A loop leucine, flanked by side chains from two binder helices, marked this site on phosphoribosylglycinamide formyltransferase from Staphylococcus epidermidis. All structures and binding outcomes described here were computed, and none was measured by experiment.

Target sequence: MTNIAIFASGSGSNFENIVKHIQTGQLSGINVTALYTDNEGVPCIDRAKNLNIPIHINKPKDFSSKSLYEQHLLKLLSSEEVQWIVLAGYMRLVGQDLLQAYEGRILNIHPSLLPKFKGLDAIGQALESGDTVTGSTVHYVDSGMDTGEIIEQQQCDIKPDDTKEQLEDRVKHLEYELYPRVIAKIIK

Starting minibinder, 94 residues: SLSEINEPLSPEILKLLEELAPVLKEYKKLMKAKDKDIERIMELHWEIADYMAELGRLQKEIKKKSNPGRSDGDVYREAFNRMRKYGQIIMDNQ

That leucine, L120, lay against the binder's Y27, H45 and I48. The binder's second helix also covered target M91, R92 and L93, while its third reached target V42 and P43. Each variant was built on and compared with the template, the best design up to that point.

The first substitution was R to W at position 84, in the third helix, where the arginine sat near the like charge of target K164. The calculation strongly favored this variant, and it became the template. The tryptophan rested against target L120 and D121 and hydrogen-bonded to D121. An indole offers both a broad nonpolar face and a hydrogen-bond donor, which probably suited this pair of neighbors; relief of repulsion may also have helped.

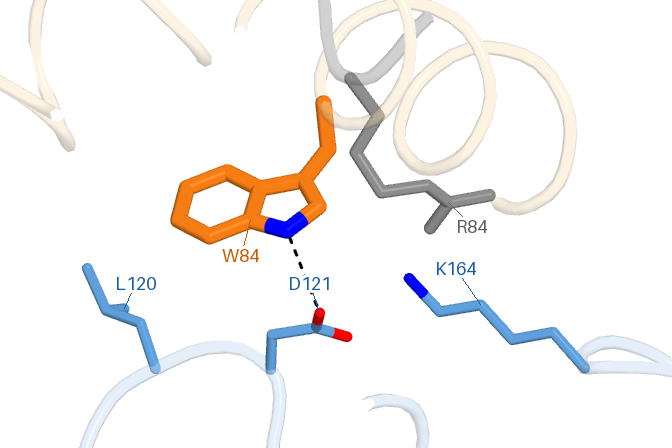
R to W at position 84, with the old side chain in gray, the new one in orange, and target L120, D121 and K164 in blue. These views use one predicted model apiece and draw its polar contacts as dashes; a bond that most other predictions lack is treated as absent in the text.

In the second helix, A to L at position 53 replaced a residue that only grazed target N39. The variant outperformed the template in silico and was carried forward. L53 reached target S9 and M91, and its backbone hydrogen-bonded to N39. The larger nonpolar side chain likely filled space that alanine left open, outweighing the loss of hydrogen bonds from binder H45 and W46 to the target backbone.

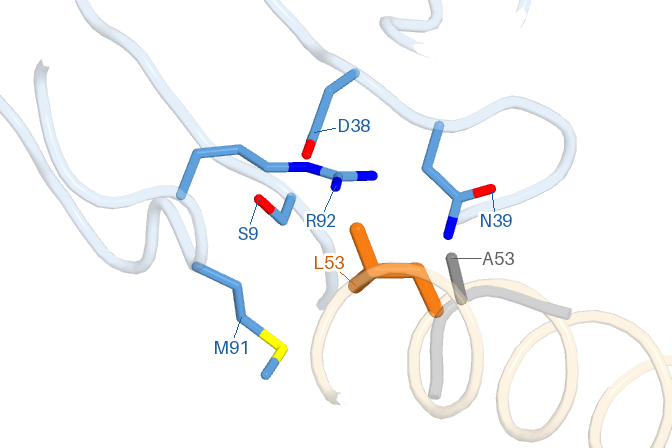
A to L at position 53, with target S9, D38, N39, M91 and R92.

Farther along that helix, K to Y at position 60 removed a lysine that hydrogen-bonded to the backbone of target G41. This substitution was favored by the calculation and joined W84 and L53 in the template. The tyrosine lay against target P43, while binder R57 and Y76 gained contacts with target V42 and S11, respectively. Aromatic rings often pair well with proline, a plausible source of the gain.

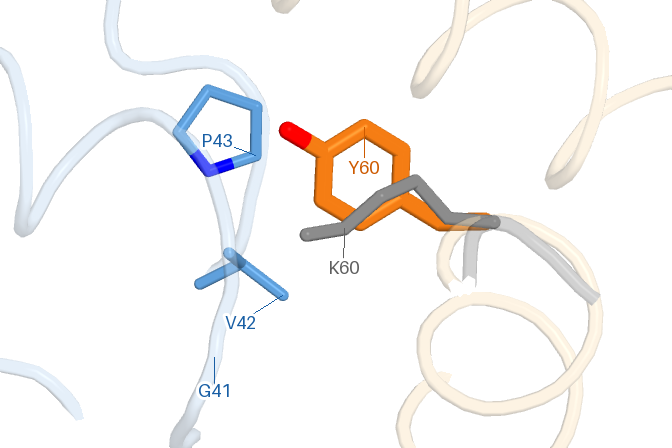
K to Y at position 60, beside target G41, V42 and P43.

Next came R to Y at position 77, in the third helix. The arginine touched target E165 and formed salt bridges with E168 and D169. The calculation had no clear preference, so R77 stayed. The tyrosine contacted target S11 and hydrogen-bonded to S13 and K172, perhaps offsetting the lost salt bridges and the contacts that binder N81 gave up with target K164 and E165.

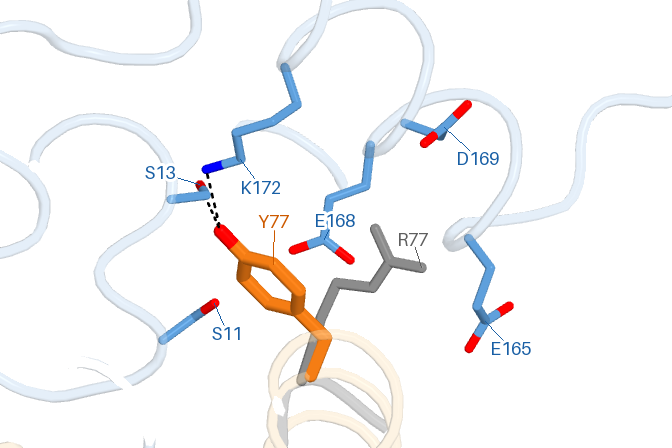
R to Y at position 77, with target S11, S13, E165, E168, D169 and K172.

R to K at position 77 kept a positive charge facing the same acidic residues. This variant ran about level with the template in silico and was set aside. The lysine retained the salt bridge to target D169 and touched S11 and E168. Elsewhere, binder K64 paired with target D46, and binder N81 again lost contacts. The position apparently allowed several comparable arrangements.

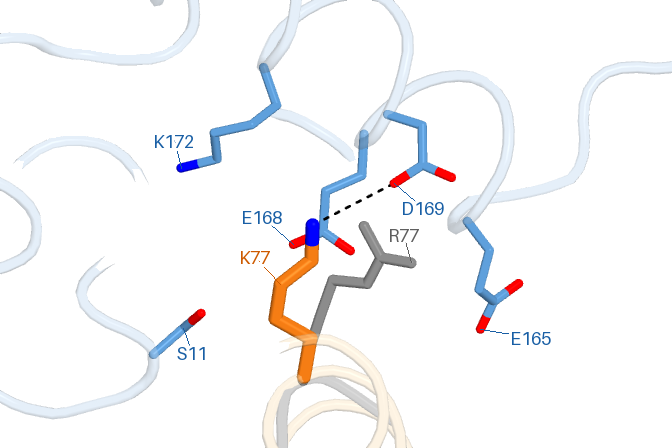
R to K at position 77, with target S11, E165, E168, D169 and K172.

D to E at position 72 lengthened a third-helix side chain that touched target P43 and lay near the like charge of D46. Predicted binding was essentially unchanged, and the template stood. The glutamate had the same neighbors, so any repulsion presumably persisted.

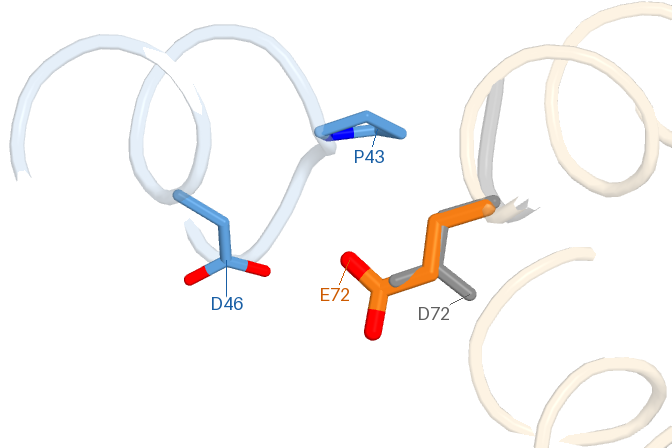
D to E at position 72, beside target P43 and D46.

One residue along, G to Y at position 73 put a ring where glycine had only brushed target S11, P43 and R47. The calculation neither favored nor disfavored it, and glycine was retained. The tyrosine met target S11, S13 and R47 and hydrogen-bonded to D169. These added contacts left the lack of improvement unexplained.

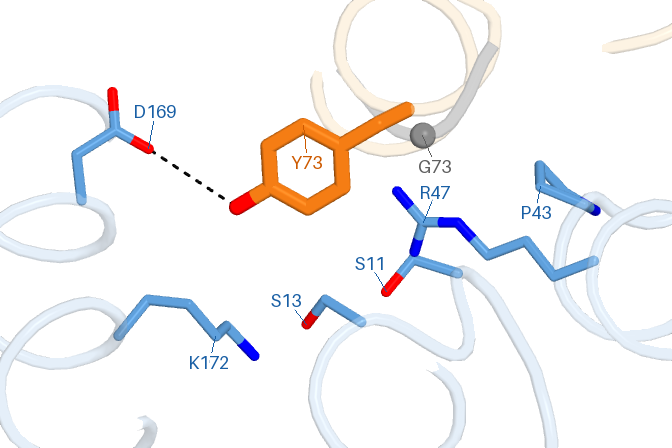
G to Y at position 73, with target S11, S13, P43, R47, D169 and K172.

Back in the second helix, M to K at position 42 replaced a methionine resting on target L93. The two designs performed similarly in silico, so M42 remained. The lysine still touched L93 and added a hydrogen bond to the backbone of target S143. Its hydrocarbon stem could probably stand in for methionine.

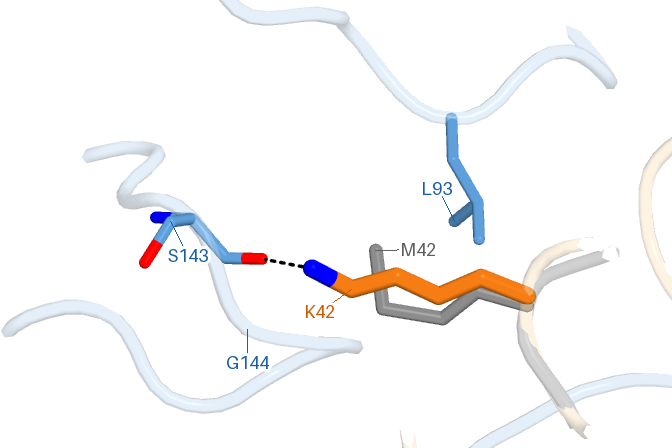
M to K at position 42, with target L93, S143 and G144.

D to F at position 72 exchanged the acid beside target P43 and D46 for an aromatic ring. Little changed in the computed outcome, and the substitution was not kept. The phenylalanine spread over target P43, D46 and R47, while binder A49 lost contact with target R92. Since keeping and removing the charge gave similar results, repulsion here seemed a minor cost.

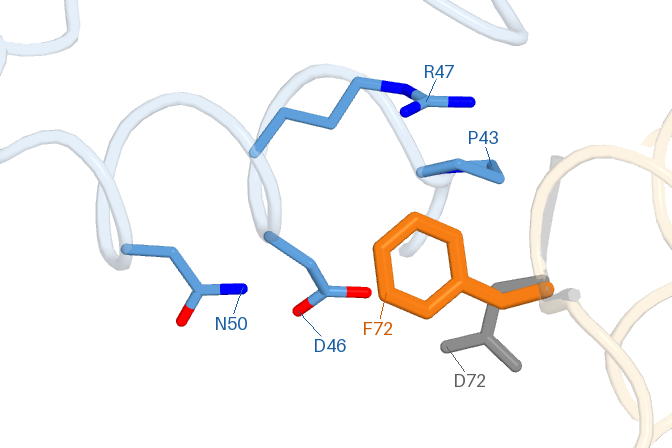
D to F at position 72, with target P43, D46, R47 and N50.

Y to Q at position 76 removed a third-helix ring that contacted target G10, S11, V42 and P43. The variant roughly matched the template in silico without replacing it. The glutamine stayed against G10 and P43 and hydrogen-bonded to the S11 backbone, which may have compensated for its smaller surface.

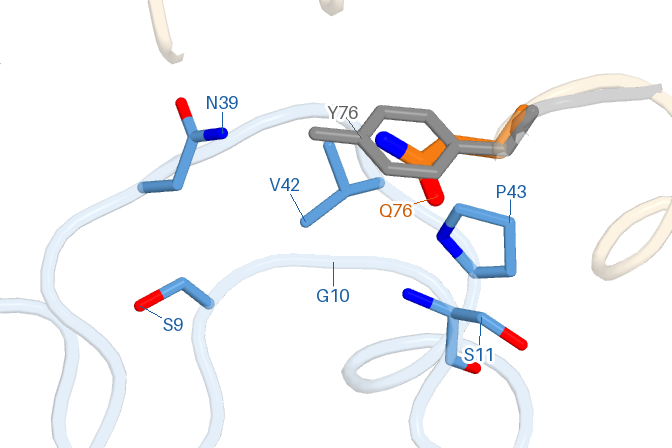
Y to Q at position 76, with target S9, G10, S11, N39, V42 and P43.

H to R at position 45 altered a second-helix residue lying against target L93 and L120. The calculation was largely indifferent, and H45 stayed. The arginine preserved both contacts and reached target G119, suggesting that either side chain could cover the two leucines.

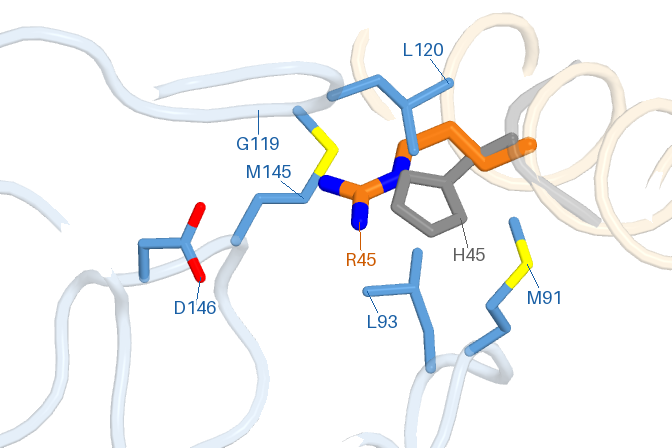
H to R at position 45, with target M91, L93, G119, L120, M145 and D146.

W to H at position 84 shrank the ring that touched target L120 and hydrogen-bonded to D121. This variant underperformed in silico by a wide margin, so the template kept W84. The histidine still touched D121 but had neither the hydrogen bond nor the L120 contact. Because histidine is mostly neutral, this suggested that tryptophan contributed through its reach and bonding, beyond merely removing a positive charge near target K164.

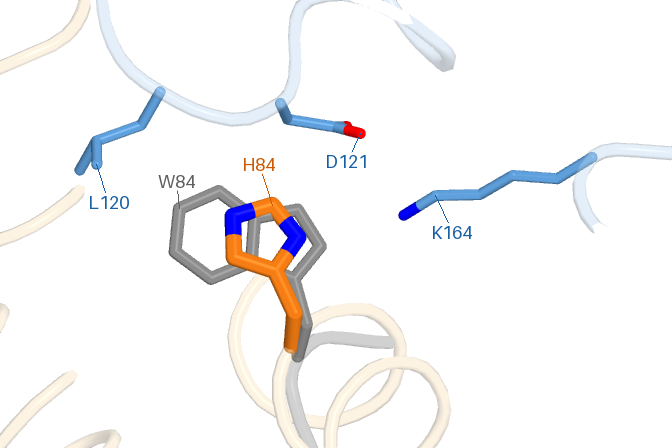
W to H at position 84, with target L120, D121 and K164.

D to Q at position 74 neutralized a third-helix acid close to target D169. No appreciable change in predicted binding followed, and D74 was retained. The glutamine made no lasting contact with the target, and binder N81 lost its hydrogen bond to target E165. Any relief of repulsion was apparently small or canceled out.

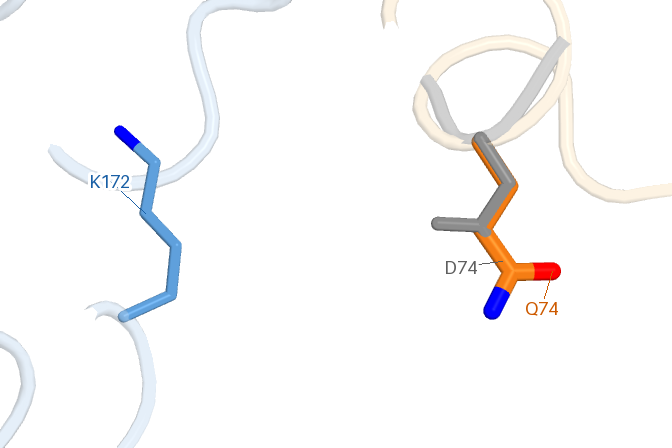
D to Q at position 74, with target K172.

E to Q at position 61 changed a second-helix residue that had no consistent partner on the target. The calculation placed the variant about even with the template, which was kept. The glutamine hydrogen-bonded to the backbone of target G41, and binder E54 formed a salt bridge with target K61. Such polar pairings may have done little more than replace interactions with water.

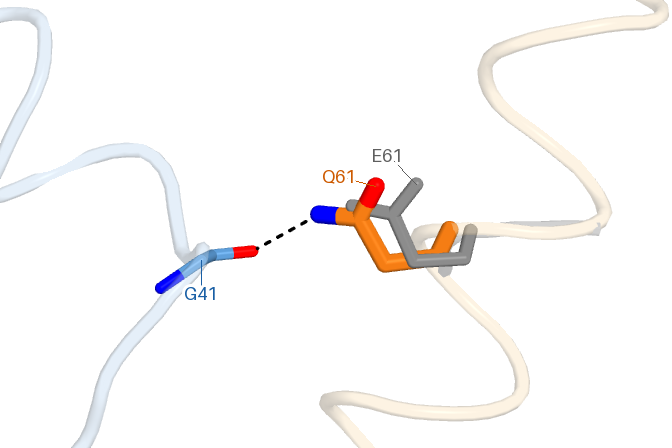
E to Q at position 61, beside target G41.

The best design overall carried W84, L53 and Y60. It far outperformed the starting design in silico, and its interface was predicted with confidence.

Final sequence: SLSEINEPLSPEILKLLEELAPVLKEYKKLMKAKDKDIERIMELHWEIADYMLELGRLQYEIKKKSNPGRSDGDVYREAFNRMWKYGQIIMDNQ

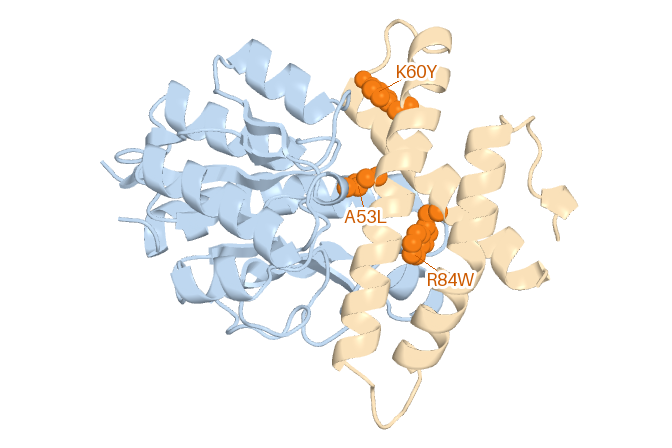
The whole final complex, with the target in pale blue, the binder in pale orange, and the side chains that differ from the start as orange spheres.

Against this target, the predictions favored above all a large aromatic hydrogen-bond donor at binder position 84, spanning target L120 and D121. They also favored leucine at 53 against target S9 and M91, and tyrosine at 60 against target P43. Around these, binder Y27 and I48 covered target L120, binder M31 and I41 met target M145, and binder W46, A49 and D50 engaged target R92, although none of these binder positions was varied.

Positions 42, 45, 76 and 77 tolerated replacements that kept or traded contacts. Added bulk at 72 or 73 and removal of the acids at 61, 72 or 74 brought no clear computed benefit. The choices to avoid, by these predictions, were arginine or histidine at 84 and, less sharply, alanine at 53 and lysine at 60.